Q: The target is dehydrogenase FUB6, from leotiomyceta.

Target sequence: MVANKSLIFKRVHETPTVAGQDIAVESREFDLDQELSNGSILVEVLYVSFDPYMKGRMVEKPVMGPYELDQPIPNTALARILRSKNESFPTGEIVRGDFPISRYAVATAEKLQSGFAHLIQNPLNFPLDTFLAALGMPGLAAYASFYEIGKPKKGETFYVSAAAGAVGHVVGQLAKREGLRVIGSVGSDEKANFLLKELGFDAVFNYKKEKVDEGLARLAPDGIDIFYDNVGGETLDAALLRMNPYGRIIACGAISQYSRVQGPYSGYGVTNIFNITVKRVTMTGYIVSDPNIGPKYGAEHMVNLSKWIAEGSFKSKSTIVDGIDNSADGFVGMFYGQNIGKAVVKI

Starting minibinder: GDDFDFSFDDFLEDFNDDLTSDFILLIINFALEMLSFFGMMSNGGVDKEEFVESMDKALEVLEKFMKKNPDKVDDKLKRQMRQLQQEFAAFKKQ

All structures and outcomes here come from computational predictions of the interface, not from measurements.

What does S to W at position 36 of the binder do?

A: The mutant ranks about level with the starting design, which remains the incumbent. S36, in helix 2, rests against the target's F116, and tryptophan does the same, finding no new partner despite its size.

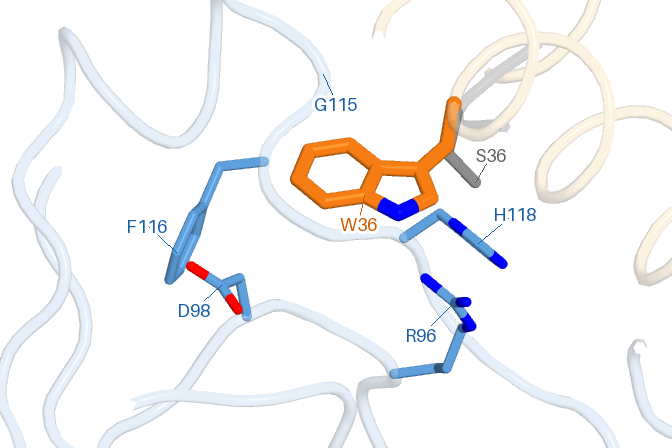
S to W at position 36 near target R96, F116 and H118, with the old side chain gray, the new one orange and target residues blue. These views use one predicted model apiece and draw its polar contacts as dashes; the description keeps to bonds found in a majority of the models.

Q: What about F to L at position 8, in helix 1?

A: Predicted binding is essentially unchanged, so F8 stays. The ring lies against the target's A299, while leucine only grazes it, suggesting that this contact contributes little.

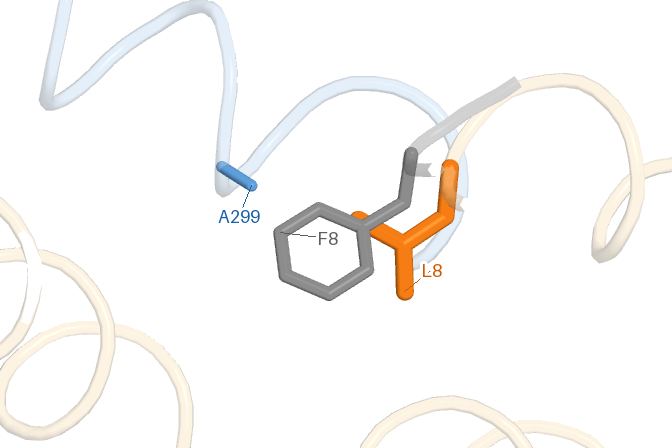
F to L at position 8, beside target A299.

Q: And F to Y at position 4, together with F to Q at position 30?

A: This mutant ranks higher and becomes the incumbent, carrying both mutations forward. Position 4, in helix 1, has no consistent target contact before or after. In helix 2, F30 sits against the target's L140, G294, P295, G298 and M302. Glutamine keeps G298 and M302 as neighbours and adds hydrogen bonds to H301 and the G298 backbone. Its amide may satisfy polar groups that a phenyl ring cannot, though neither mutation is tested alone.

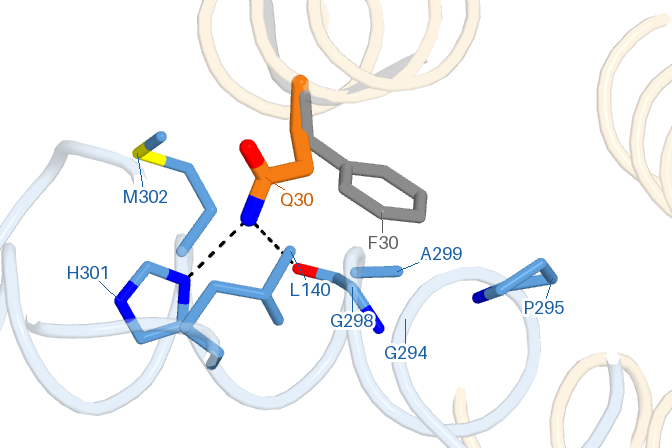
F to Q at position 30, among target L140, G298, H301 and M302.

Q: How does L to V at position 26 fare with Q to L at position 30?

A: The pair ranks far lower and is dropped. In the incumbent, L26 of helix 2 nestles among the target's hydrophobic P123, L124, F131 and M302. Valine is shorter, and leucine at 30 cannot make glutamine's side-chain hydrogen bonds. Either could matter, but the mutant has no reliable placement on the target, so its contacts are unknown.

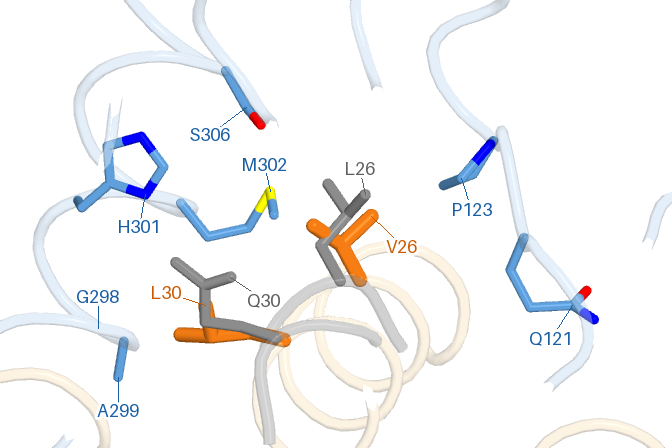
L to V at position 26 and Q to L at position 30, near target P123, G298, H301 and M302.

Q: What happens with F to I at position 11?

A: The ranking hardly moves, and the incumbent stands. On helix 1, F11 touches the target's E300 and V303, whereas isoleucine touches A299 and E300. Either hydrophobic shape seems adequate here.

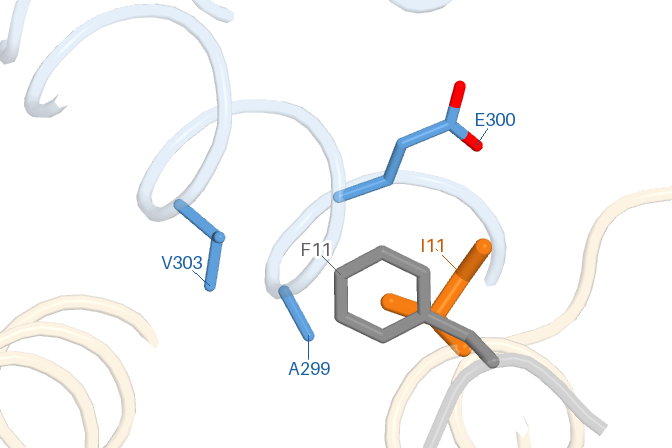
F to I at position 11, with target A299, E300 and V303.

Q: And D to I at position 3?

A: It makes no clear difference to predicted binding and is not kept. D3, near the beginning of helix 1, has no lasting target contact, and isoleucine merely brushes the target's N292. The position appears peripheral.

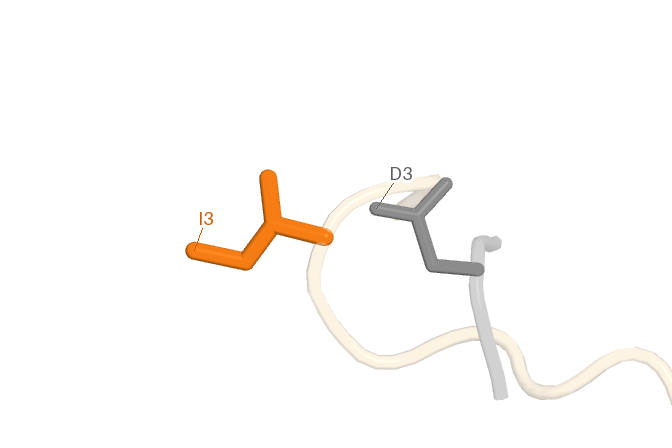
D to I at position 3, with the old binder laid onto the new pose and no target residue near enough to draw.

Q: What comes of L to V at position 26 with Q to D at position 94?

A: Together they are predicted to weaken binding greatly, so neither is retained. Q94, at the binder's tail, only skims the target's Q113, while L26 occupies the hydrophobic patch around target F131 and M302. The mutant's modelled position is too uncertain to give new contacts. Valine at 26 is the likelier cause, since both mutants carrying it fall sharply, but each has another mutation too.

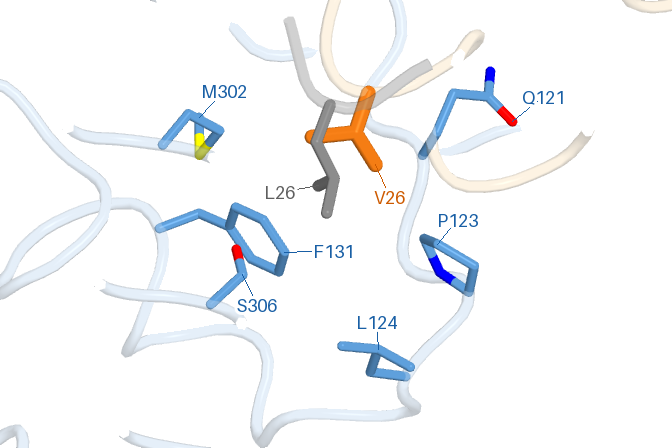
L to V at position 26, among target P123, L124, F131 and M302.

Q: How about A to Q at position 90, in helix 4?

A: This ranks about the same, leaving the incumbent in place. Alanine scarcely reaches the target's Q113, and the longer glutamine settles against it without evident benefit.

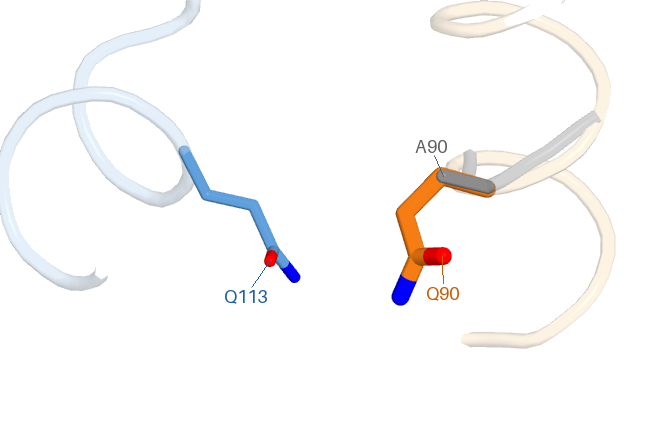
A to Q at position 90, beside target Q113.

Q: What does L to A at position 25 do?

A: The mutant is predicted to bind more weakly, so L25 stays. Both side chains touch the target's Q121 from helix 2. Further along that helix, however, Q30 loses its hydrogen bond to the target's G298 backbone, E33 loses its bond to target H118, and F37 leaves target L140, although binder Q83 gains a bond to the target's A117 backbone. Leucine's bulk may help seat the whole helix.

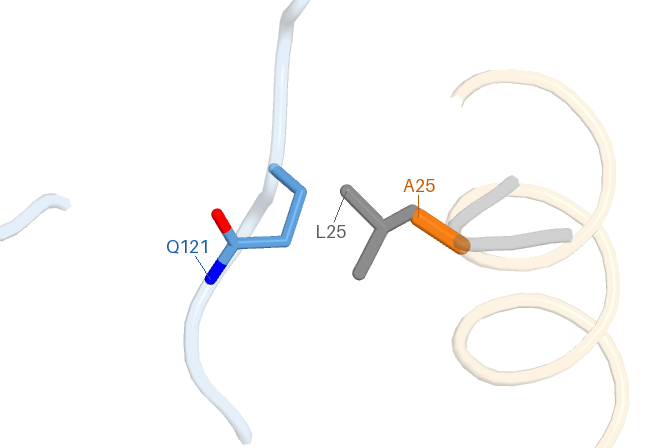
L to A at position 25, beside target Q121.

Q: And F to Y at position 8?

A: It comes out roughly even, and F8 is retained. Like leucine, tyrosine makes only glancing contact with the target's A299, where phenylalanine sits closer. The position seems tolerant of all three.

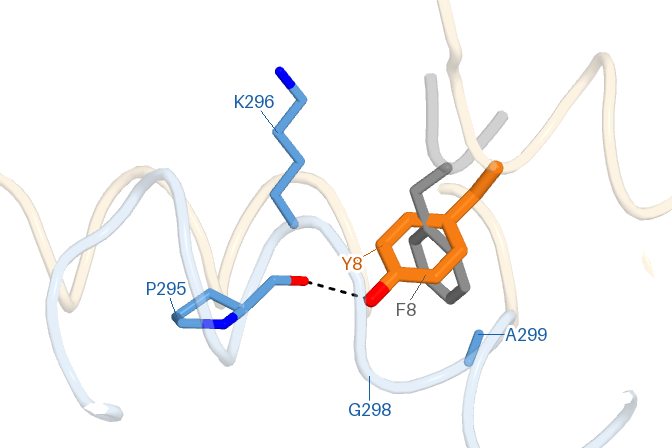
F to Y at position 8, near target P295, K296, G298 and A299.

Q: What about L to Y at position 26?

A: Tyrosine ranks far lower and is discarded. Leucine's fit among the target's P123, L124, F131 and M302 gives way to a complex with no dependable arrangement. This mutation stands alone, so position 26 is itself sensitive. A large ring with a polar hydroxyl probably fits the patch poorly.

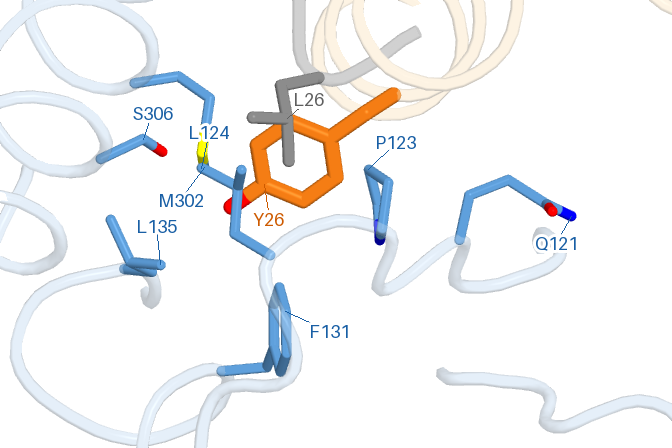
L to Y at position 26, among target P123, L124, F131 and M302.

Q: How does E to N at position 87 fare?

A: It is predicted to strengthen binding, and this mutant becomes the incumbent. E87, in helix 4, hardly meets the target's A117, but asparagine hydrogen-bonds to that residue's backbone. The shorter, neutral amide can donate as well as accept hydrogen bonds, which may suit exposed backbone better than a carboxylate does.

Helix 2 adjusts too. S36 gains a hydrogen bond to the target's F116 backbone, and E33 and M34 reach target M137 and L140, respectively. Some contacts go, including Q30's bond to the target's G298 backbone, which therefore seems dispensable.

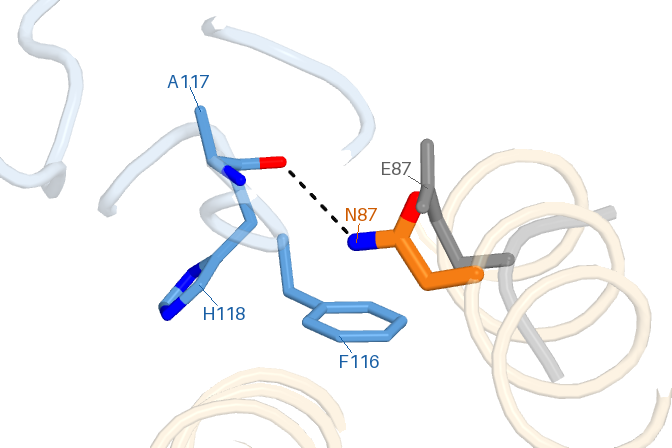
E to N at position 87, with target F116, A117 and H118.

Q: And L to N at position 26?

A: The mutant is predicted to bind much more weakly, so leucine remains. Asparagine still touches the target's M302 but gives up P123, L124 and F131, instead contacting Q121 and hydrogen-bonding to its backbone. The binder shifts, and its N29 loses its own bond to that backbone. The new polar contact apparently cannot replace hydrophobic burial. With valine and tyrosine, this suggests that the site needs both leucine's shape and its nonpolar character.

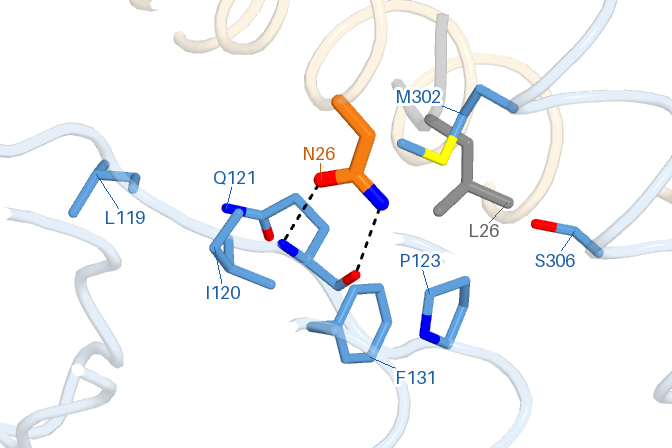
L to N at position 26, near target Q121, P123, F131 and M302.

Q: What follows from M to Y at position 34 with L to N at position 35?

A: The result ranks far lower, and both helix 2 mutations are dropped. M34 lies against the target's L140, G294 and P295, of which tyrosine keeps only P295. Position 35 just grazes target F116 either way. Flexible methionine may fit where a rigid ring cannot, and asparagine favors helices less than leucine does, but the effects cannot be separated.

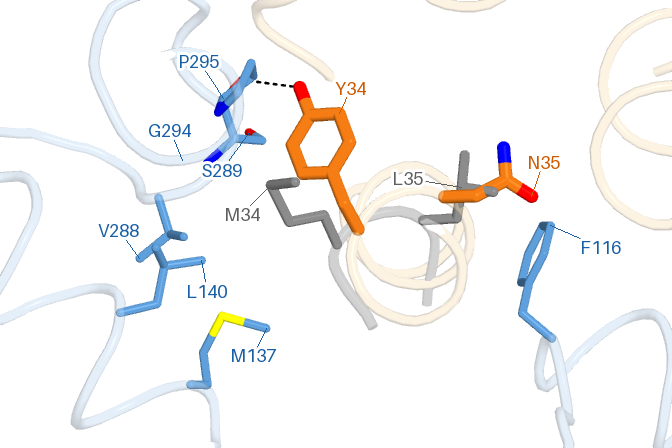
M to Y at position 34 and L to N at position 35, near target F116, L140, G294 and P295.

Q: What about E to D at position 33 with A to Q at position 90?

A: Predicted binding holds about steady, and the incumbent is unchanged. In helix 2, aspartate preserves glutamate's salt bridge to the target's R96 and hydrogen bond to H118, though it no longer reaches M137. In helix 4, Q90 leans on target F116, which alanine only brushes. Keeping the negative charge may be why the shorter side chain at 33 is tolerated.

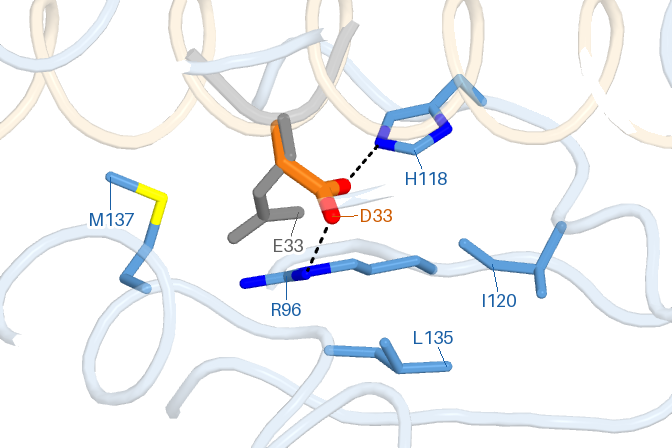
E to D at position 33, with target R96, H118 and M137.

Q: And L to A at position 32?

A: Alanine ranks lower, so L32 is kept. Both residues touch the target's H118 from helix 2, so that contact alone does not explain the drop. Elsewhere, binder E33 and M34 lose target M137 and L140, respectively, while other contacts appear, including a salt bridge from binder D18 to target K307. The larger leucine may cover H118 better and steady the helix.

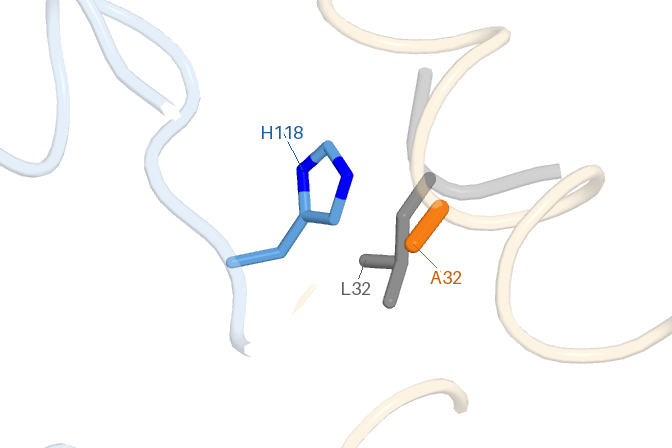
L to A at position 32, beside target H118.

Q: Which design is best overall?

A: The incumbent, with F to Y at position 4, F to Q at position 30 and E to N at position 87. It ranks far higher than the start, and its interface is predicted with confidence.

Final sequence: GDDYDFSFDDFLEDFNDDLTSDFILLIINQALEMLSFFGMMSNGGVDKEEFVESMDKALEVLEKFMKKNPDKVDDKLKRQMRQLQQNFAAFKKQ

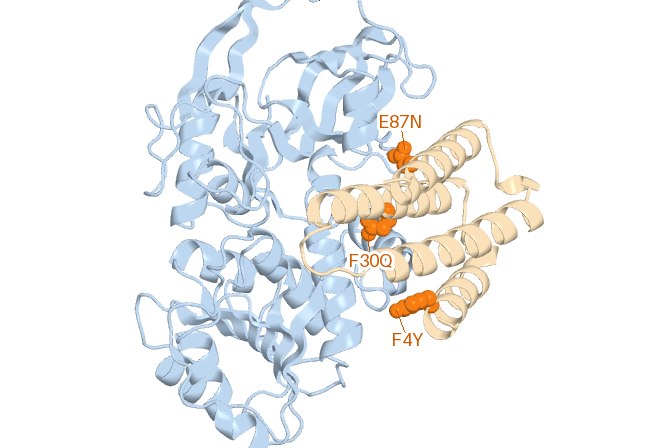
The final complex, with the target pale blue, the binder pale orange and the side chains that differ from the start as orange spheres.

Q: What does this target want from a binder?

A: The predictions favor an interface centred on helix 2, with leucine at 26 against the target's P123, L124, F131 and M302. They prefer leucine to alanine at 25 and 32, beside target Q121 and H118. The best design also sets methionine at 34 against target L140 and P295, and glutamine at 30 against target H301, though the evidence for both comes from paired mutations.

An acidic residue of either length at 33 pairs with target R96, and a short amide at 87 is favored for reaching the target's A117 backbone. The substitutions at binder positions 3, 8, 11, 36 and 90 change little, so added bulk or contact is not enough by itself. The predictions argue against aromatic or polar residues at 26, probably valine there too, trimming the leucines at 25 or 32, and combining tyrosine at 34 with asparagine at 35.